# Designing a minibinder against the methyltransferase RsmD

A tryptophan on a β-strand marks this site on RsmD, a bacterial enzyme that methylates guanine 966 of 16S rRNA. Leucines lie nearby, and several arginines surround the patch. The binder is a 68-residue helical miniprotein. Nothing here has been assayed: every structure and every effect on binding is a model's prediction.

Target: MRITGGVARGRPLRAPRGPKVRPTADKVRGAIFNILATRIDVADQRWLDLFAGSGALGLEALSRGAAWVLFVDESRDSCRVIRENLERSGFASRGEARRLMLPQGLRSVARSGLRFHGSFVDPPYRRGLCPATLDGLGDGTLLLPDALVVVEHGSDETLAERYGRLQRTDTRRYGSTAISLYANVEDP

Starting binder: QRSYEDLFRRFLRDAKNPTSADEAYALMGEFARQLRADDDDDDDDDDNDLFFAAFGALDKDIERIKRQ

Modelled complex:
């Protein structure tokens, strides 16, 4: 797999070892960022990459100008690979991988008071991880007003229109993969 | 042998008043590297608590700088 755009376009990315690792296709990742370009400018923004795996989504955001990315994965091997990919892509100072169980570990991030302009959510194929993570992101403790959440999930998985403050604004299908967008709606 | 308390105290002393958001992020990256260098074979919750406390302390400076 490789970065599809921005200043590091074409850089190869290493993937974590193991049969449970499912890489996002380069075409799907390119499509995600084409959609994002119509909604927001990631330049100078801080993003979460949850269930980060190789960090491909967060690294793509960095290549396209994001200021900082926090990568979260429960796997030690994934966190090591993400740090290697940060170094190899020239972004060692613009991100960090932390090993946390999700969604439970979001409380540790929230206690810091850090707020994010956006988040990627790409959990493994397990029931309940997408909704539970979106509940945690939608509780008002992690995201800035109008922040964007990008969820990669199976096309056969139905997500709710709303999770706390998160409101679904779009769903796009790419074969067996779907991308759903949520906006963090500020209380009127 | 460094304790995590000594690392955190040194970080707070050395990281005050960054002059740019890029400097603040670089300081945070350096602190994260120091945490890993003193770690054993496993990440644990104490390292995460220290990392997020450090980043939370710098976050006020990052947001102030970006708004000016």
């Amino acid at each position: 797999m490789r970065i599809t755009g921005g200043v590091a376009r074409g850089r190869p990315l290493r993937a974590p070892r193991g049969p449970k690792v499912r890489p996002t296709a380069d075409k799907v990742r390119g499509a995600i960022f084409n959609i994002l370009a119509t909604r927001i400018d990631v330049a100078d923004q801080r993003w979460l990459d949850l269930f980060a795996g190789s960090g491909a989504l967060g690294l793509e955001a960095l290549s396209r100008g994001a200021a900082w990315v926090l990568f979260v994965d429960e796997s030690r091997d994934s966190c090591r690979v993400i740090r290697e990919n940060l170094e190899r892509s020239g972004f060692a100072s613009r991100g960090e991988a932390r090993r946390l169980m999700l969604p439970q570990g979001l409380r540790s991030v929230a206690r810091s008071g850090l707020r994010f302009h956006g988040s990627f959510v790409d959990p493994p194929y397990r029931r309940g991880l997408c909704p539970a993570t979106l509940d945690g992101l939608g509780d008002g403790t992690l995201l800035l007003p109008d922040a964007l959440v990008v969820v990669e999930h199976g096309s056969d998985e139905t997500l709710a229109e709303r999770y706390g403050r998160l409101q679904r604004t779009d769903t796009r299908r790419y074969g067996s993969t779907a991308i759903s967008l949520y906006a963090n709606v500020e209380d009127p | 042998q460094r304790s995590y308390e000594d690392l955190f105290r040194r970080f707070l002393r050395d990281a005050k008043n960054p002059t740019s958001a890029d400097e603040a992020y670089a300081l945070m990256g350096e602190f994260a590297r120091q945490l890993r260098a003193d770690d054993d074979d496993d990440d644990d919750d104490d390292d995460n608590d220290l990392f997020f406390a450090a980043f939370g302390a710098l976050d006020k400076d990052i947001e102030r700088i970006k708004r000016q």

Binder helices 2 and 3 face the target, joined by an aspartate-rich loop. Swapped residues always belong to the binder, and the partners they touch belong to the target. Each mutant is built from, and compared with, the best design so far, called the reference.

## Y25R + F51M + F55K + K66V

On helix 2, Y25 hydrogen-bonds to target R46 and rests on W68. On helix 3, F51 lies against E96 and R98, F55 covers W68 and L114, and K66 hydrogen-bonds to the backbone of target D44.

In this model, the swaps appear to leave the binder far worse at binding. No reliable pose emerges. Losing aromatic rings while adding positive charge near R46 is a plausible cause.

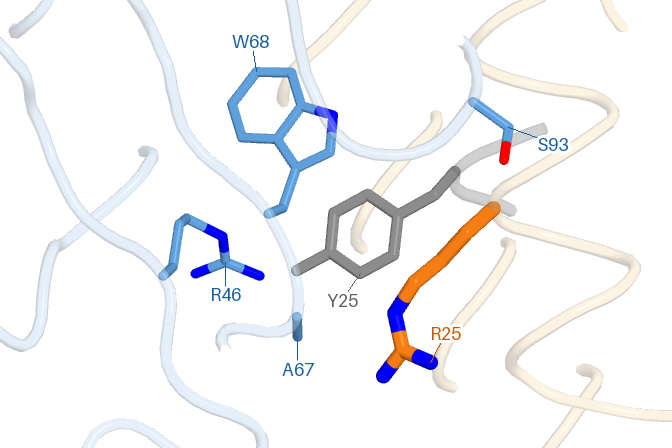
Y25R beside target R46, A67, W68 and S93, with the old side chain gray, the new one orange and target residues blue. The close-ups each come from a single predicted structure, whose polar contacts are dashed; some don't hold up in repeat predictions, and the text doesn't count them.

## D42E + F55M

Loop residue D42 forms a salt bridge with target R76, while F55 sits on W68 and L114.

Introducing the pair leaves predicted affinity about unchanged. The longer E42 pairs with both R76 and R83, and M55 keeps the ring's partners. Both swaps preserve the general chemistry, but neither is carried forward.

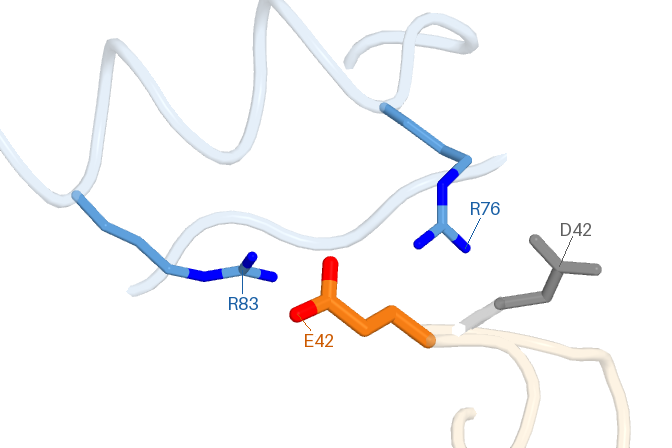
D42E with target R76 and R83.

## Y25M + R36W + D42T + F52P

Y25 touches target R46 and W68, and D42 pairs with R76. R36, on helix 2, bridges to E96 while lying close to the like-charged R83. F52 nestles among L70, R98, L100, S108, V109, S112 and L114.

This mutant is likely a major setback, and the model cannot place it with confidence. Proline is a natural suspect, since it removes a well-packed ring and can break helix 3, but the other swaps also remove interactions.

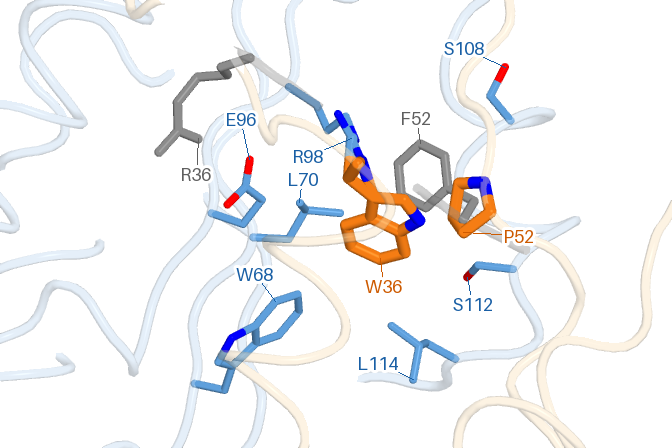
F52P and R36W with target W68, L70, E96, R98, S108, S112 and L114.

## D22Y + D59Y

D22 on helix 2 pairs with target R94. D59 on helix 3 pairs with R46 and leans on L114.

The mutant's engagement with the target likely remains steady. Y22 only grazes D44, A67 and R94, while Y59 still meets L114. Both salt bridges vanish, which suggests they contribute little here.

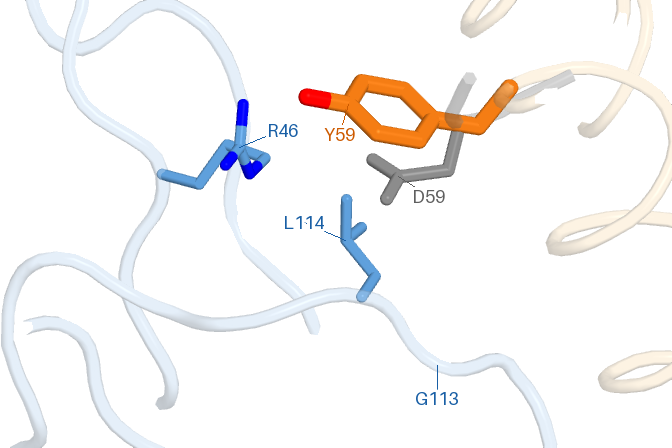
D59Y with target R46, G113 and L114.

## D22M + R36W + N48H + F51L

D22 pairs with target R94, R36 pairs with E96, and F51 lies on E96 and R98. N48, on helix 3, hydrogen-bonds to R98 and the R99 backbone and touches L100.

Relative to the reference, this mutant is expected to bind far worse. Its pose is uncertain. D22 has just looked dispensable, so the changes along the target strand running through E96 and R98 are likelier culprits.

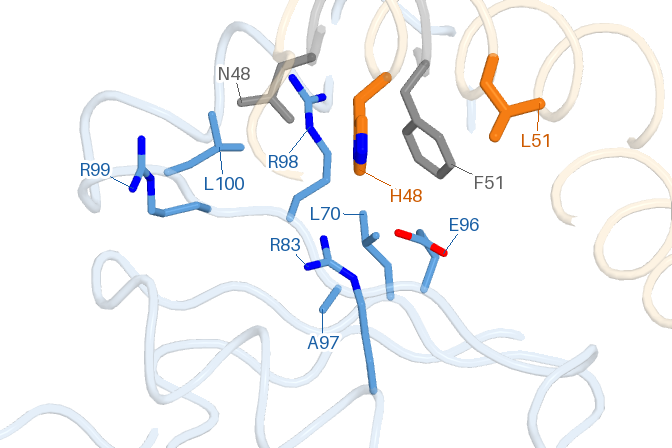
N48H and F51L with target L70, R83 and E96 through L100.

## D41G + D43T

In the loop, D41 brushes target R76, while D43 bridges to R83 and rests against R99.

In this model, the binder appears no better or worse at binding. G41 makes no lasting contact, and T43 stays against R99, adding a hydrogen bond through its backbone. That bond may offset the lost salt bridge. The starting design remains the reference.

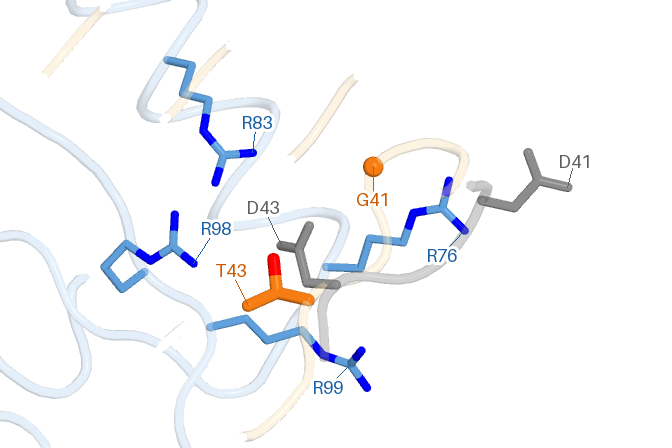
D43T and D41G with target R76, R83, R98 and R99.

## D40G + D42E + D47N + G56A

Loop residue D40 has no stable partner, and D42 pairs with target R76. On helix 3, D47 just reaches R98, and G56 skims S112 and L114.

Introducing these swaps increases predicted affinity, and the mutant becomes the reference. N47 hydrogen-bonds to R98, and A56 settles on S112. G40 stays free, while E42 merely grazes R83. The helix 3 changes offer the simplest explanation, especially as alanine favors a helix more than glycine does, but no swap is isolated.

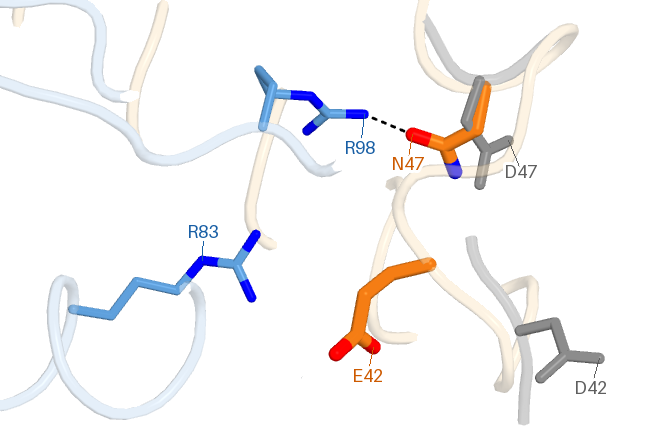
D42E and D47N with target R83 and R98, the old binder overlaid on the new pose.

## N48R + F51P + K66Q

N48 hydrogen-bonds to target R98 and the R99 backbone and touches L100. F51 now contacts W68, E96 and R98, while K66 lightly touches target D44 and H117.

The combination is likely a severe setback, with no dependable pose. An arginine facing target arginines and a proline within helix 3 could each do harm.

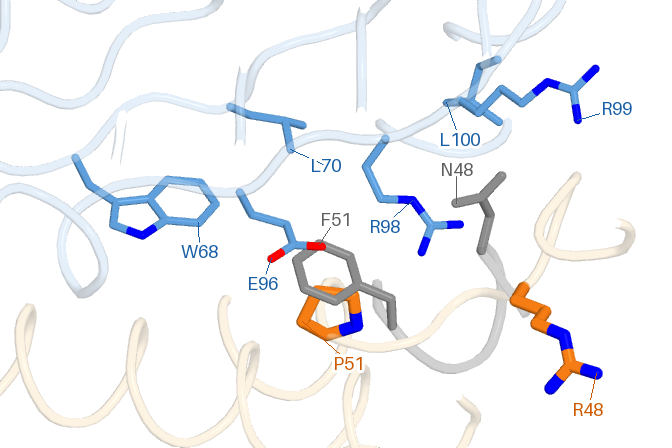
N48R and F51P with target W68, L70, E96, R98, R99 and L100.

## R36H + N47T

R36 bridges to target E96 but presses against the positive R83. N47 hydrogen-bonds to R98.

This mutant's engagement likely holds level, so the reference stays. H36 hydrogen-bonds to R83, T47 keeps the bond to R98, and binder F51 reaches L70. Relief from repulsion may balance the lost salt bridge.

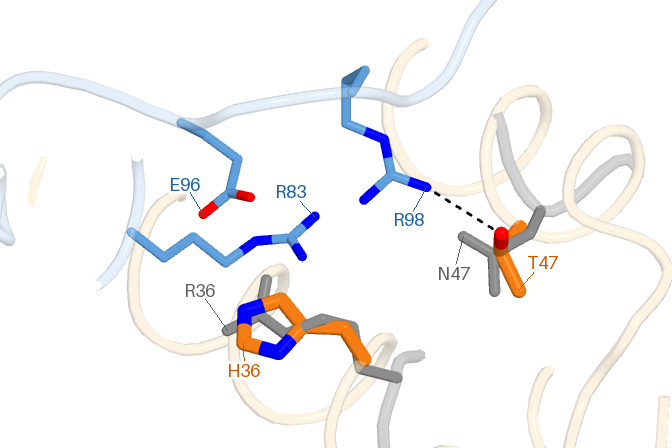
R36H and N47T with target R83, E96 and R98.

## D22E + A32G + N48Q + A56E

D22 pairs with target R94, and N48 meets R98, R99 and L100. A32 on helix 2 rests on E96, and A56 rests on S112.

Relative to the reference, the mutant is predicted to bind worse. Q48 keeps the asparagine's contacts, and binder E42 gains a hold on R99. However, E22 and G32 lose their partners, and E56 only skims S112 and L114. The loss may come from giving up snug alanine contacts and placing a charge beside a leucine.

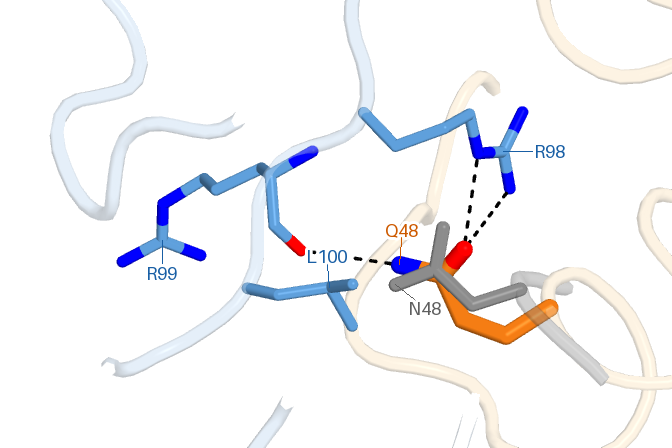
N48Q with target R98, R99 and L100.

## G29S + A53R

Neither G29 on helix 2 nor A53 on helix 3 makes steady contact with the target.

In this model, the pair appears to leave the binder better at binding, and both swaps are carried forward. S29 hydrogen-bonds to target W68 and the backbones of A92 and S93, and also packs against S93. R53 finds no partner. Elsewhere, binder F51 gains L70, and D22 loses its bridge to R94. A small hydroxyl filling a polar gap is the likely benefit, though serine is not tested alone.

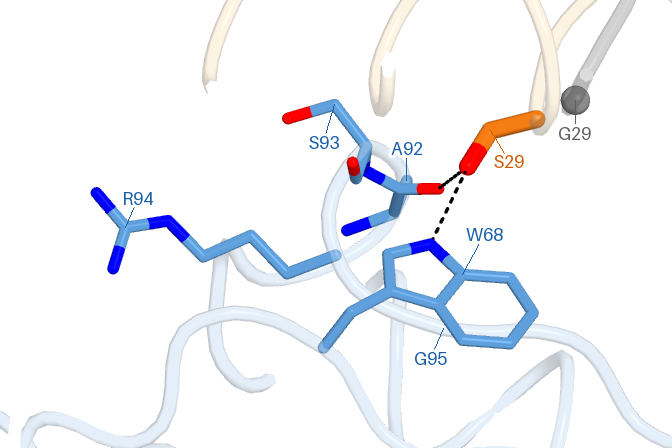
G29S with target W68 and A92 through G95.

## P18A + A54G + F55M

Loop residue P18 and helix 3 residue A54 have no steady partners. F55 lies against target R46, W68 and L114.

Introducing these swaps raises predicted affinity, making this the reference. A18 and G54 remain out of contact, but M55 reaches L70, S112, L114 and F116. Binder S29 gains a bond to the G95 backbone, while K66 approaches the like-charged R46. N48 and F52 release L100, and F52 also leaves L70.

Flexible methionine may fit this hydrophobic patch well. Yet F55M brought no predicted gain earlier alongside D42E, so any benefit probably depends on its surroundings.

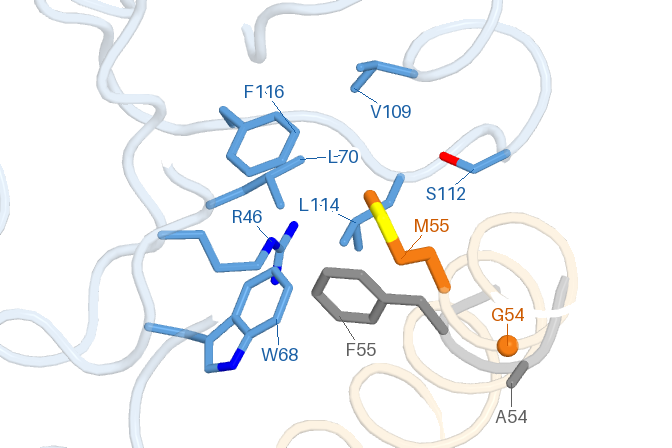
F55M and A54G with target R46, W68, L70, V109, S112, L114 and F116.

## S29N + R33K + D43T

S29 hydrogen-bonds to target W68 and the S93 and G95 backbones. R33, also on helix 2, bonds to the A92 backbone. D43 now bridges to R76 and R99.

This mutant is likely a large step backward. N29 packs on W68 and S93 and bonds to the A92 backbone, but loses serine's bonds. K33 detaches, and T43 only brushes R99. Binder Y25 loses its bond to R46 and M55 leaves S112, although D22 and D59 regain salt bridges.

Asparagine may be too bulky for the gap. D43T was tolerated earlier, but here it removes different salt bridges and could share the blame.

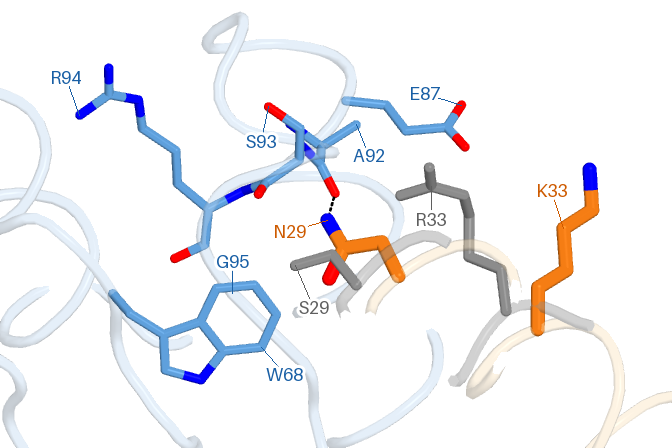
S29N and R33K with target W68, E87 and A92 through G95.

## Y25D + A32V + A56V + D59N

Y25 hydrogen-bonds to target R46 and packs against R46, A67 and W68. A32 touches E96, A56 touches S112, and D59 touches L114.

The mutant's engagement likely fades sharply, and no credible pose is found. Aspartate cannot replace the ring's surface, and branched valines may crowd the spaces the alanines occupy.

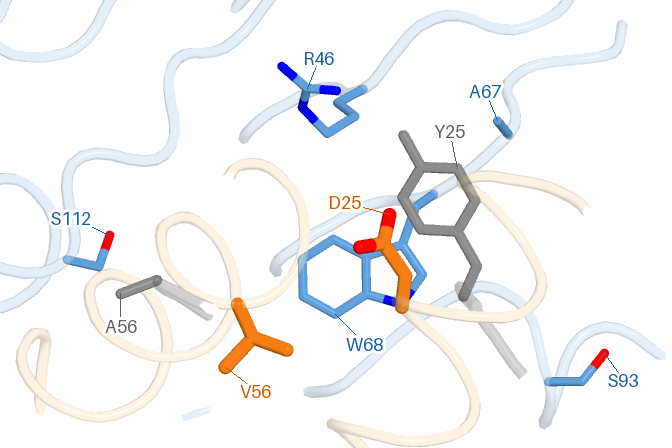
Y25D and A56V with target R46, A67, W68, S93 and S112, the mutant overlaid on the earlier pose.

## Y25N + A32M + R33L + D39N

Y25 sits against target R46, A67 and W68, A32 meets E96, and R33 bonds to the A92 backbone. Loop residue D39 has no regular partner.

Relative to the reference, this mutant is expected to bind much more weakly. Its placement is unresolved. Several helix 2 contacts change together, so the cause is uncertain, but every mutant lacking Y25 has fared very poorly.

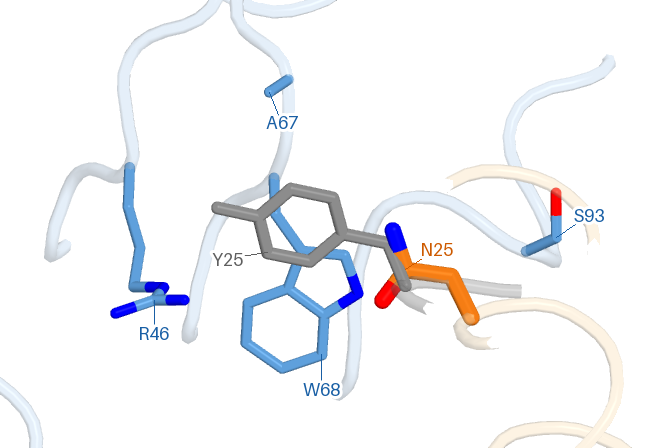
Y25N with target R46, A67, W68 and S93.

## A26P + E42R + D43K + D59P

A26 on helix 2 grazes target S93, and D59 touches L114. E42 bridges to R83 and rests on R99, while D43 bridges to R76 and R99.

In this model, the swaps appear to leave the binder far worse at binding. The pose shifts: P26 still grazes S93, but R42, K43 and P59 lose contact. Binder F51 and M55 leave L70, and M55 also leaves F116. Binder D44 picks up R99, which apparently cannot compensate. The target's arginines probably repel the reversed charges, and the prolines may distort both helices.

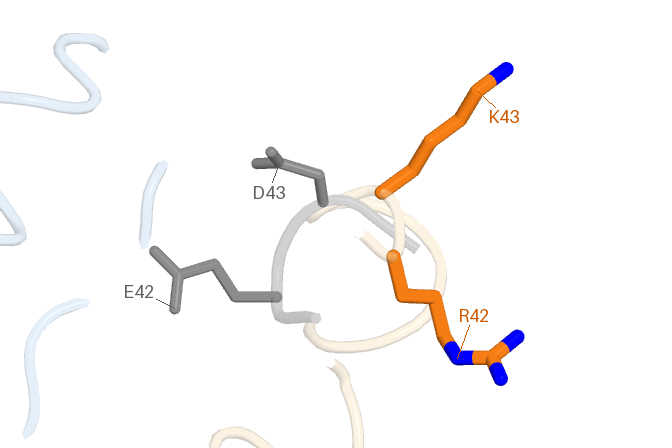
E42R and D43K, with the old binder overlaid on the new pose and no target residue near enough to draw.

## D22E + A26R

D22 now only brushes target R94, and A26 brushes S93.

Introducing the pair leaves predicted affinity essentially the same. E22 has no steady partner, while R26 lies against S93. This edge of the interface seems tolerant, and the reference stands.

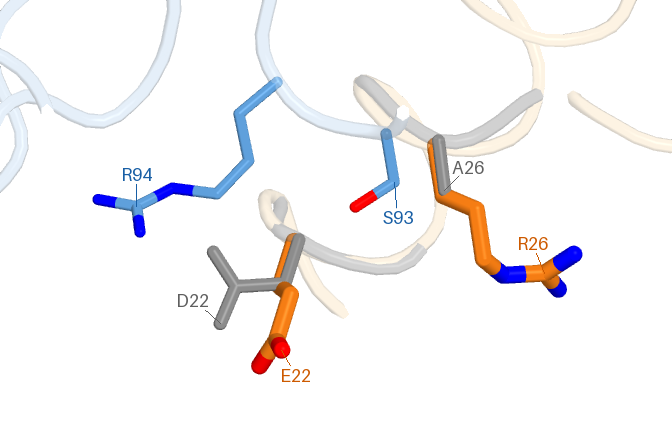
A26R and D22E with target S93 and R94.

## The final design

The best design carries P18A + G29S + D40G + D42E + D47N + A53R + A54G + F55M + G56A. It is predicted to bind far better than the start, with a confidently modelled interface.

Final binder: QRSYEDLFRRFLRDAKNATSADEAYALMSEFARQLRADDGDEDDDDNNDLFFRGMAALDKDIERIKRQ

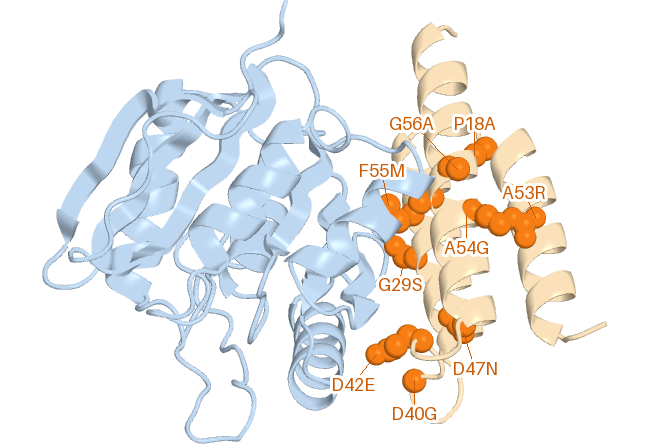
The final complex, with the target pale blue, the binder pale orange and side chains that differ from the start as orange spheres.

## What this target wants

Because swaps came in groups, each position's role is inferred. On binder helix 2, the predictions favor tyrosine at 25 against target R46 and W68, a small hydroxyl at 29 between W68 and the S93 loop, and alanine at 32. Arginine at 33 reaches the A92 backbone.

On helix 3, they favor phenylalanines at 51 and 52, methionine at 55 against target L70, L114 and F116, and alanine at 56. Neutral hydrogen-bonding side chains at 47 and 48 suit R98. Acids at loop positions 42 and 43 complement R76, R83 and R99, while the salt bridges from 22 and 59 look optional.

The predictions argue against prolines in the contact helices, positive charges facing the arginine cluster, extra bulk at 29, 32 or 56, and removing the rings at 25, 51 or 52.